Side-chain changes in a minibinder for a nucleotidyltransferase family protein

The surface that the binder covers combines two helical stretches, a short strand and neighbouring loops, with a mix of aromatic, polar and charged side chains. It belongs to the target, a nucleotidyltransferase family protein from Pseudomonadota. The binder is a helical miniprotein of 82 residues. All structures and binding effects here are computed, and none is measured.

Target sequence: MRPSERLQHQRAAILELATRHHAAHLRVFGSVLHGNDREDSDIDLLADFQPGSTLFDVFALQEALEALLECKVDLATPNGLHARIRDAVLSEARAL

Starting binder: NLLSRKEILRIMVNILEDEGTRRELVRLSERGIYRRLYRLLREHGVEDEAQRRKAARQMAKLIHRRGEQAYKNLKWWYRRLQ

A model of the two together, with the target as the first chain:
Amino acid sequence: MRPSERLQHQRAAILELATRHHAAHLRVFGSVLHGNDREDSDIDLLADFQPGSTLFDVFALQEALEALLECKVDLATPNGLHARIRDAVLSEARAL
Amino acid sequence: NLLSRKEILRIMVNILEDEGTRRELVRLSERGIYRRLYRLLREHGVEDEAQRRKAARQMAKLIHRRGEQAYKNLKWWYRRLQ
């Protein structure tokens, strides 16, 4: 099953998991967004974390998503994106 | 002896503060970064093997994907704890 299909199938669980980890505005970008994903593709996600969160909250949600989806997940925050691509990613990313 | 999440974050910032270390790591494969960080974490006081494996895995993935931006990201998060 492709990552894009897993994302769609598990949407409600993903959003619930994000809430439990104090994350909001989950968005997809990269190959999954464009439909170019393969079975071994990473899922590129972007999220905003509540004030008081740390990098470990990002890691914890990323690992929980990997367990749920049984795929590699690259969970980014806007500040974590390289400056060269940040604006492009933020403008193209699509809400779950 | 187990360290807190904040202590491990501090140690990672200290490791990556060295420019030579950052330059070395961004040239390596993800597995290479993992192995180097695992050793560095032990050298910097993360004695528990499970904590070293987890931190090295997480940071190797981040460094492999973000290059030098990983350090900027880590430092930004660390400064929010001050």

Each mutant is made from the best design so far, called the parent sequence, and is compared with it. Changes always refer to binder residues.

1. Problem: Is the mutant with K54E in helix 4 and L74F in helix 5 an improvement over the parent sequence? Solution: No, it is a predicted step backward. One change reverses a charge, and the other swaps leucine for a larger aromatic side chain. Neither the starting binder nor the mutant can be placed reliably on the target, so contacts cannot show which change is responsible.

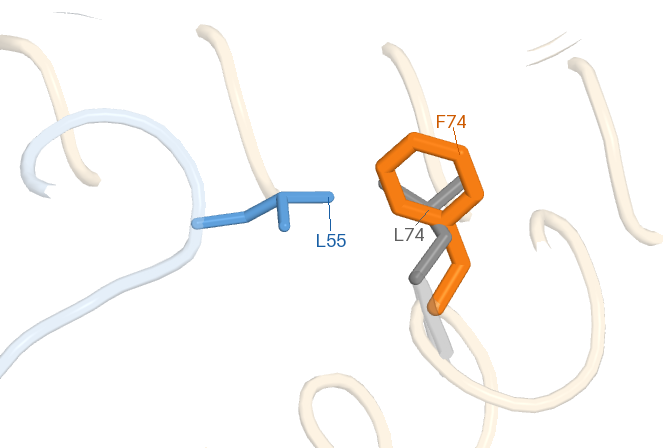
L74F beside target Leu55, with the old side chain in gray, the new one in orange and the target in blue. Here and below, any dashes link polar atoms that lie close in one sampled model; the text follows the consensus of the predictions, so the two can differ.

2. Problem: If R80T goes into helix 5, is the complex more or less stable? Solution: Less stable, by prediction. A long, positive side chain near the binder's end gives way to a short, branched one. Threonine suits helices less well than arginine, which may matter, but the docking is uncertain with either.

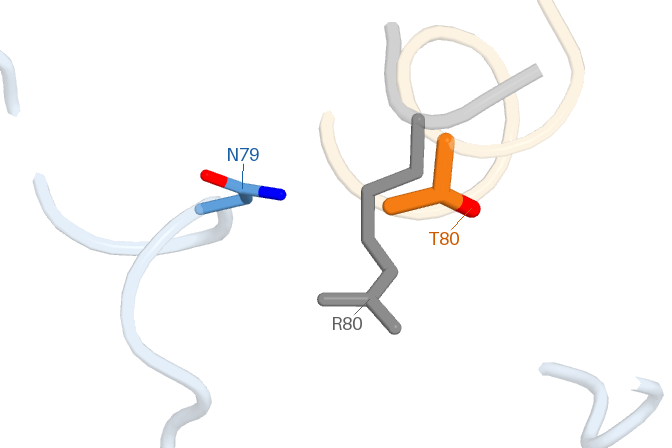
R80T near target Asn79, with the old binder laid onto the new pose.

3. Problem: Does the binder bind better or worse after Q58I in helix 4? Solution: Worse, the prediction suggests. Neither version docks convincingly. In a related design with a well-defined complex, however, binder Gln58 rests against target Phe59 and hydrogen-bonds to target Glu63. Isoleucine could offer the nonpolar contact but not the hydrogen bond.

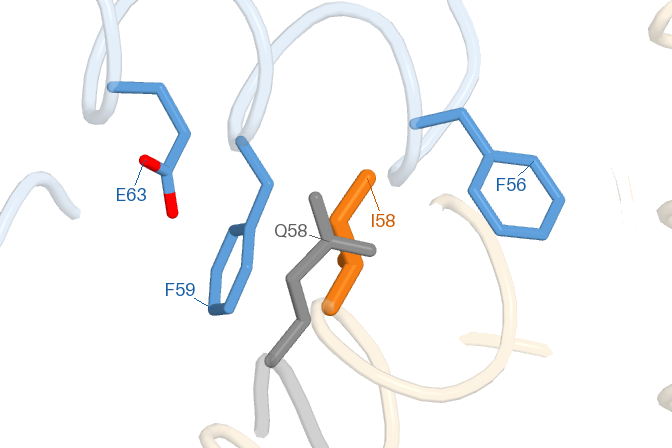
Q58I with target Phe56, Phe59 and Glu63.

4. Problem: Do Q58S and R65E, both in helix 4, make the binder bind better? Solution: No, it is expected to bind worse. Serine shortens the polar reach of position 58, while glutamate reverses the charge at 65. A negative charge may be unwelcome on a surface bearing target Asp42 and Asp74, but the placement is unreliable and the two effects cannot be separated.

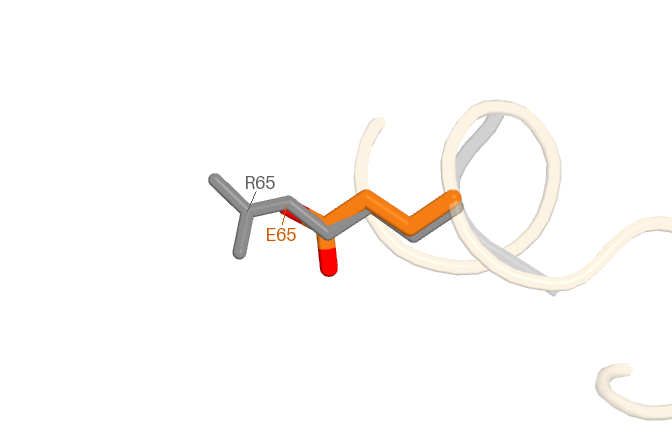
R65E, with the old binder overlaid on the new pose and no target residue close enough to draw.

5. Problem: What do R5Y in helix 1 and Q69M in helix 5 mean for target engagement? Solution: Probably weaker engagement, as modelled. A charged side chain becomes aromatic, and an amide becomes a flexible, nonpolar chain. Added hydrophobic surface generally pays off only when it meets a matching patch, and no dependable fit appears before or after these changes.

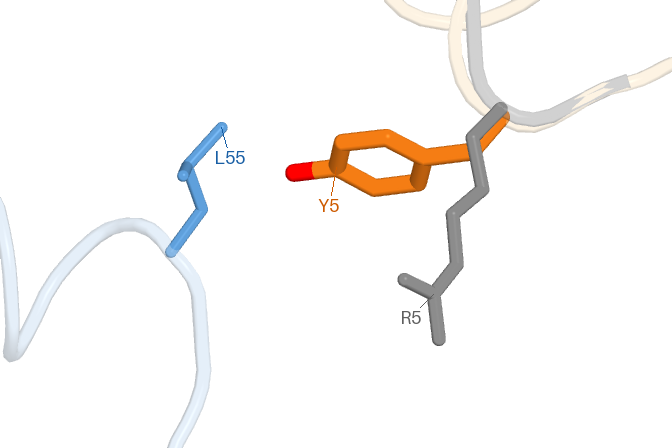
R5Y near target Leu55, with the old binder superimposed on the new pose.

6. Problem: Does W76L in helix 5 leave the binder binding any differently from the parent sequence? Solution: Yes, it is predicted to bind more weakly. Leucine stays hydrophobic but lacks tryptophan's broad ring. Neither complex is well defined, although in a relative that docks clearly, binder Trp76 lies against target Asn79. A smaller side chain might cover that spot less well.

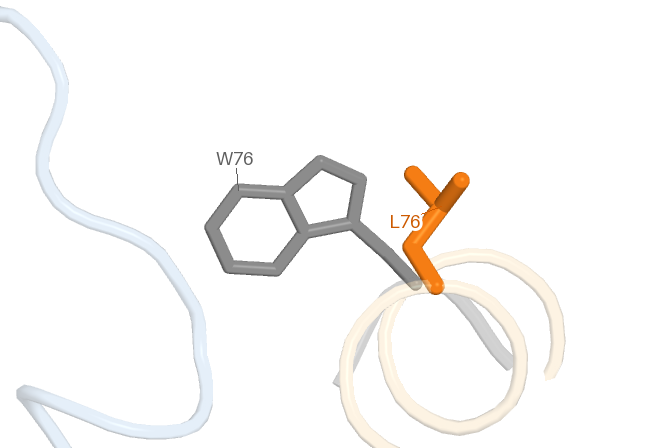
W76L, with the old binder laid onto the new pose and no target residue within drawing range.

7. Problem: Is the R5M mutant an improvement over the parent sequence for binding the target? Solution: No, the computed result is a step backward. Methionine keeps a long, flexible side chain in helix 1 while dropping the positive charge. The binder still has no clear position on the target, so removing that charge does not seem sufficient to help.

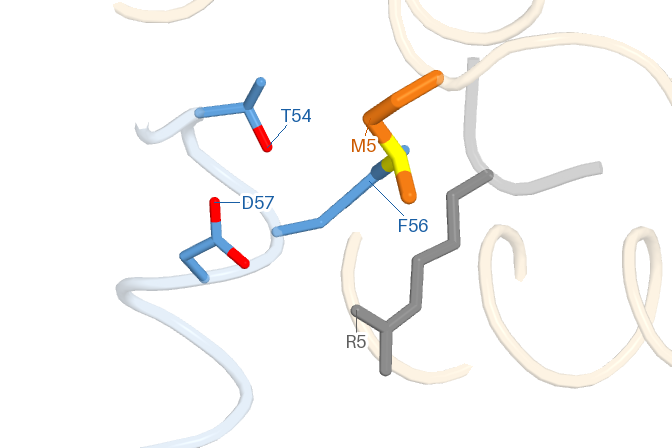
R5M with target Thr54, Phe56 and Asp57.

8. Problem: With R5V and Q58I together, is the complex more or less stable? Solution: It is modelled as less stable. Helices 1 and 4 each receive a nonpolar residue that branches close to the backbone, a shape helices tend to disfavor. Q58I already loses alone, and valine fails to rescue it. There are no trustworthy contacts to explain more.

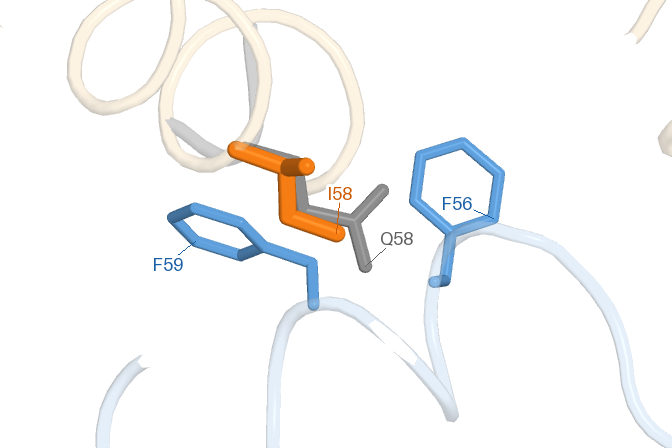
Q58I near target Phe56 and Phe59, with the old binder overlaid on the new pose.

9. Problem: Is binding better or worse after N73L and L81Y in helix 5? Solution: Apparently worse, according to the prediction. Position 73 loses an amide that can form hydrogen bonds, and position 81 gains a bulky ring. Either could spoil a fit, but the changes arrive together and the docking stays unresolved.

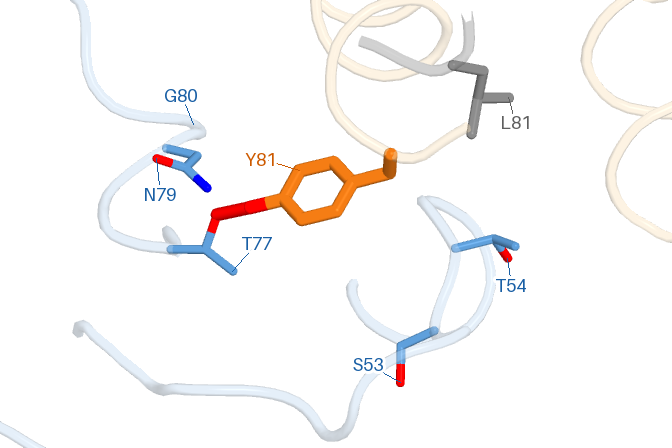
L81Y among target Ser53, Thr54, Thr77, Asn79 and Gly80, with the old binder superimposed on the new pose.

10. Problem: Does R57L in helix 4 make the binder bind the target better? Solution: No, predicted binding goes down. Leucine is comfortable in a helix, but it cannot replace arginine's interactions with water or acidic groups. With both placements in doubt, the contacts do not explain the loss.

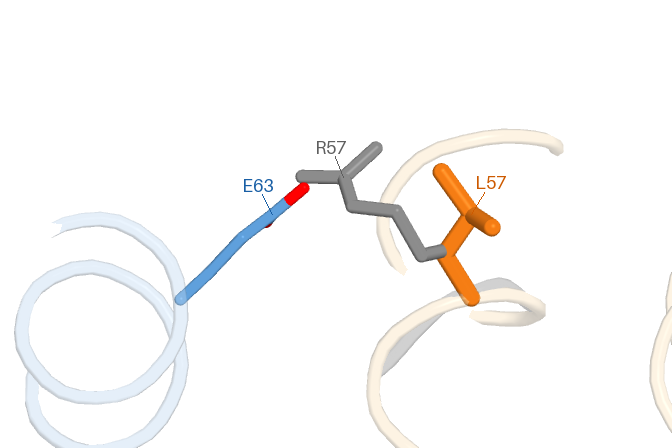
R57L near target Glu63, with the old binder laid onto the new pose.

11. Problem: What is the consequence of W76T for target engagement? Solution: Engagement is expected to weaken. This helix 5 position now fares worse with both a small polar residue and the nonpolar leucine. That suggests the large ring itself is useful, although neither the parent sequence nor this mutant gives a dependable complex.

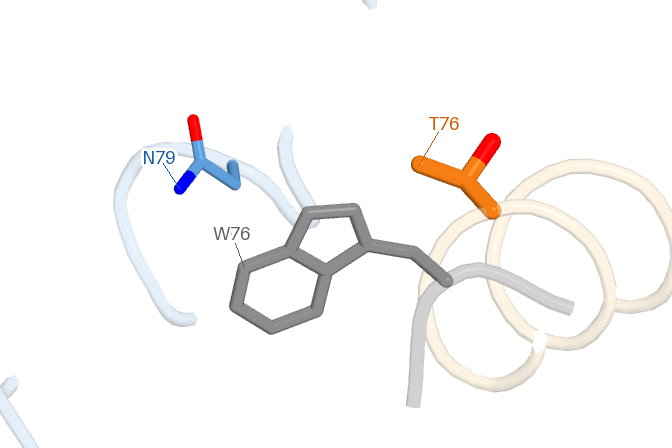
W76T beside target Asn79.

12. Problem: If Q58D goes into the binder, is the complex more or less stable? Solution: Less stable, as computed. Aspartate is shorter than glutamine, cannot donate a side-chain hydrogen bond and might be repelled by target Glu63. The docking remains uncertain, but a need for a long, neutral amide in helix 4 would also fit the isoleucine and serine mutants.

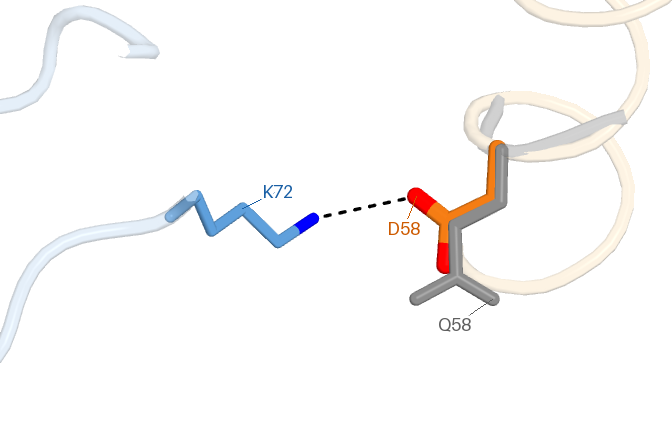
Q58D near target Lys72, with the old binder overlaid on the new pose.

13. Problem: Does the binder bind better or worse after R66K in helix 4? Solution: Worse, by prediction, even though the charge is preserved. Neither version settles clearly on the target. In a relative that does, binder Arg66 forms a salt bridge with target Asp74, and lysine's single amino group may hold that carboxylate less well than arginine's forked tip.

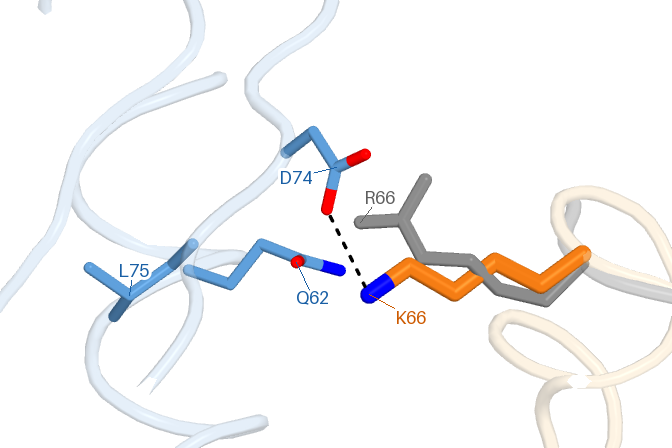
R66K with target Gln62, Asp74 and Leu75, the old binder being superimposed on the new pose.

14. Problem: Do R5E and N73D make the binder bind the target better? Solution: No, it is modelled to bind worse. The pair puts negative charges into helices 1 and 5, replacing a positive residue and a neutral amide. No reliable interface emerges, and this mutant alone cannot show whether one change or both are unfavorable.

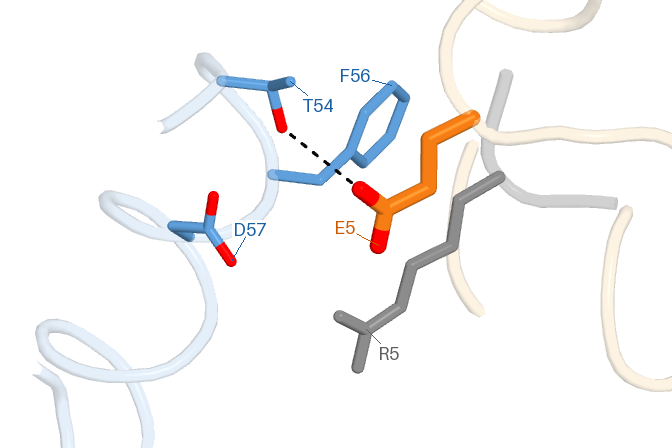
R5E with target Thr54, Phe56 and Asp57.

15. Problem: What does K54H in helix 4 do to target engagement? Solution: It probably weakens it, going by the prediction. A flexible, positive side chain becomes a shorter, mostly neutral ring. Both mutants that remove binder Lys54 lose ground, so its charge or helix-forming tendency may help, but there are no firm contacts to confirm this.

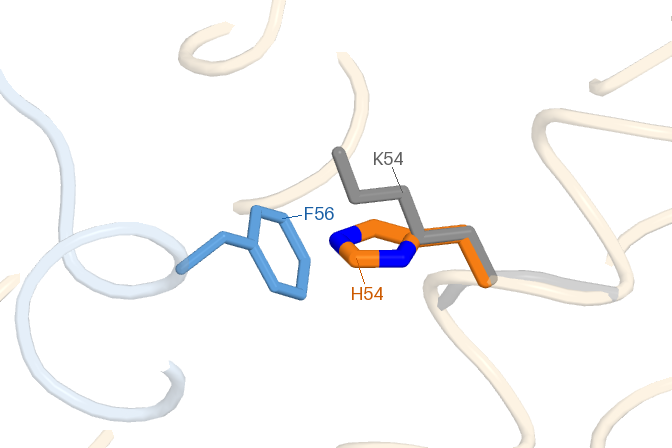
K54H near target Phe56, with the old binder laid onto the new pose.

16. Problem: Does R5E alone make the binder bind the target better? Solution: Yes, predicted binding goes up greatly, and this mutant becomes the parent sequence. With Arg5 the binder has no reliable placement. With Glu5 it takes up a defined position, and the new side chain in helix 1 lies against target Phe56, presumably through its nonpolar stem. Since methionine does not help here, nor do tyrosine and valine in their paired mutants, the carboxylate seems to matter too, although it makes no salt bridge with the target. Mutant 14 differs from this one only by N73D, which points to aspartate at 73 as the change that cancels the benefit.

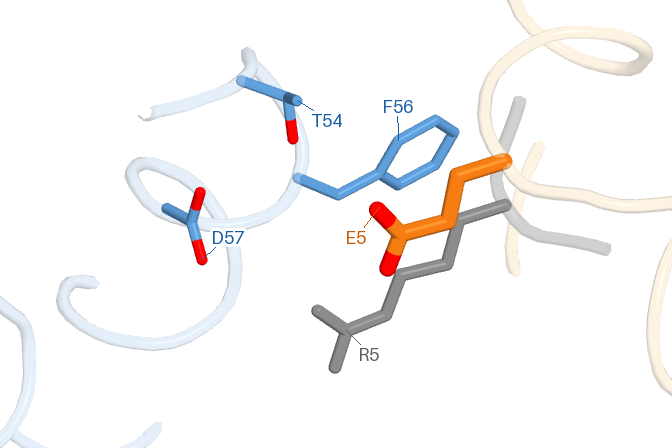
R5E alongside target Thr54, Phe56 and Asp57.

17. Problem: What is the consequence of Q69L in helix 5 for target engagement? Solution: Weaker engagement is predicted. Binder Gln69 rests against target Leu81 and His82 and hydrogen-bonds to the backbone of target Asn79. Leucine keeps both packing partners but loses the hydrogen bond, which is the likely cost. Methionine, tried here in mutant 5, also lacks the amide. The parent sequence keeps Gln69.

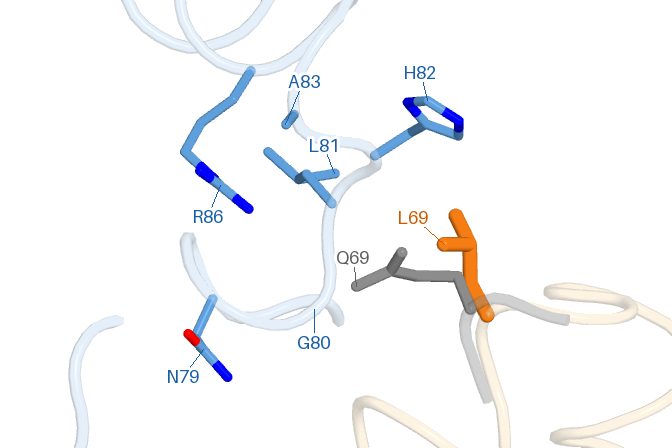
Q69L among target Asn79, Gly80, Leu81, His82, Ala83 and Arg86.

18. Problem: Does L74I in helix 5 leave the binder binding any differently from the parent sequence? Solution: Yes, it is predicted to bind far more strongly, and L74I joins R5E in the parent sequence. Leucine and isoleucine both merely graze target Leu55, so direct contact does not explain the gain. The differences appear elsewhere: binder Glu5 adds a hydrogen bond to target Thr54, and binder Met59 comes to rest on target Phe56. Moving the side chain's branch point may adjust how the binder's helices sit together, bringing other residues into a closer fit.

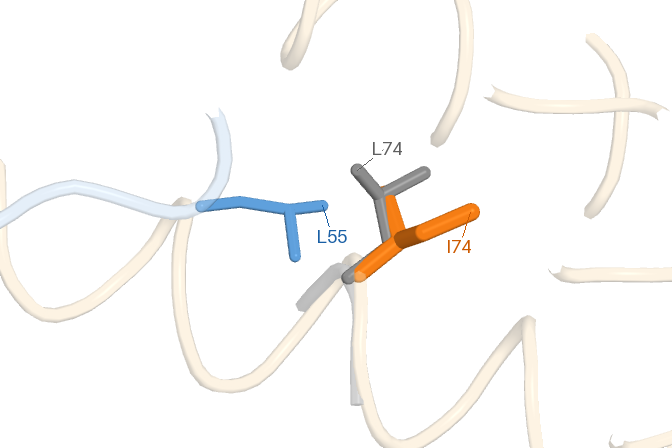
L74I beside target Leu55.

19. Problem: Is the mutant with L41F in helix 3 and L81M in helix 5 an improvement over the parent sequence? Solution: Yes, it is a predicted improvement, and both changes are kept. Position 41 has no lasting contact with the target as either leucine or phenylalanine. Binder Leu81 only brushes target Thr54, whereas the longer, more flexible Met81 settles against it. The hydrogen bond from binder Gln69 to the backbone of target Asn79, not steady in mutant 18, also returns. Methionine's reach is a plausible explanation, but Phe41 could act through the binder's own fold, so neither change can take the credit alone.

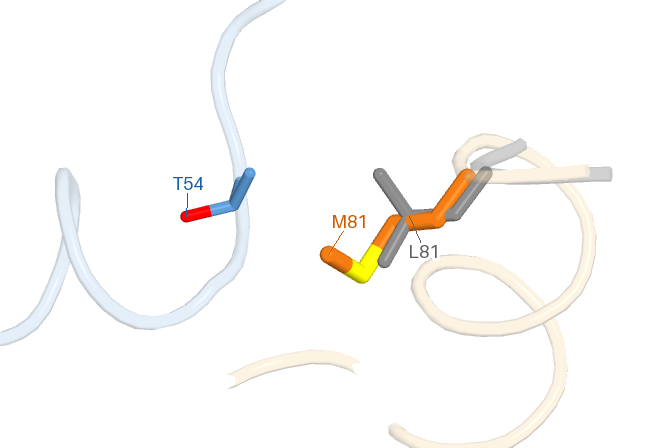
L81M beside target Thr54.

The best design overall is mutant 19, which carries R5E, L41F, L74I and L81M. It is predicted to bind far better than the starting binder, and its interface is modelled with confidence.

Final binder: NLLSEKEILRIMVNILEDEGTRRELVRLSERGIYRRLYRLFREHGVEDEAQRRKAARQMAKLIHRRGEQAYKNIKWWYRRMQ

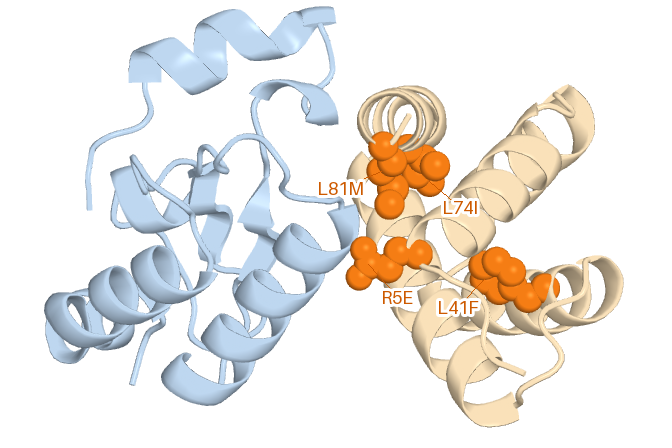
The whole final complex, with the target in pale blue, the binder in pale orange and the side chains that differ from the start as orange spheres.

What does this target want from a binder? The predictions favor nonpolar cover for its two exposed phenylalanines. Binder Ile8, Leu9 and Met59 gather on target Phe56, while binder Gln58, Met59 and Leu62 meet target Phe59. At the edges of this patch, the preferred side chains both pack and hydrogen-bond: binder Glu5 touches target Phe56 and bonds to Thr54, and binder Gln58 bonds to target Glu63.

Along helix 4, the predictions favor long, positive side chains facing the target's acids. Binder Lys61, Arg65 and Arg66 pair with target Glu66, Asp42 and Asp74, respectively, and Arg65 also hydrogen-bonds to target Gln62 and the backbone of Val73. In helix 5, neutral amides at 69 and 73 bond to target Asn79, which binder Trp76 also covers. Binder Trp77 spreads across target Ser53, Thr54, Leu55 and Val58, and Met81 adds packing on that threonine. Isoleucine is favored at 74 despite its slight contact, probably because it helps position the rest.

The predictions argue against trading the amides at 58 and 69 for nonpolar side chains, placing aspartate at 58 or 73, shrinking Trp76, or assuming that lysine can stand in for Arg66. They also favor leaving Lys54, Arg57 and Arg80 in place over the replacements tried, and choosing glutamate over arginine or methionine at position 5.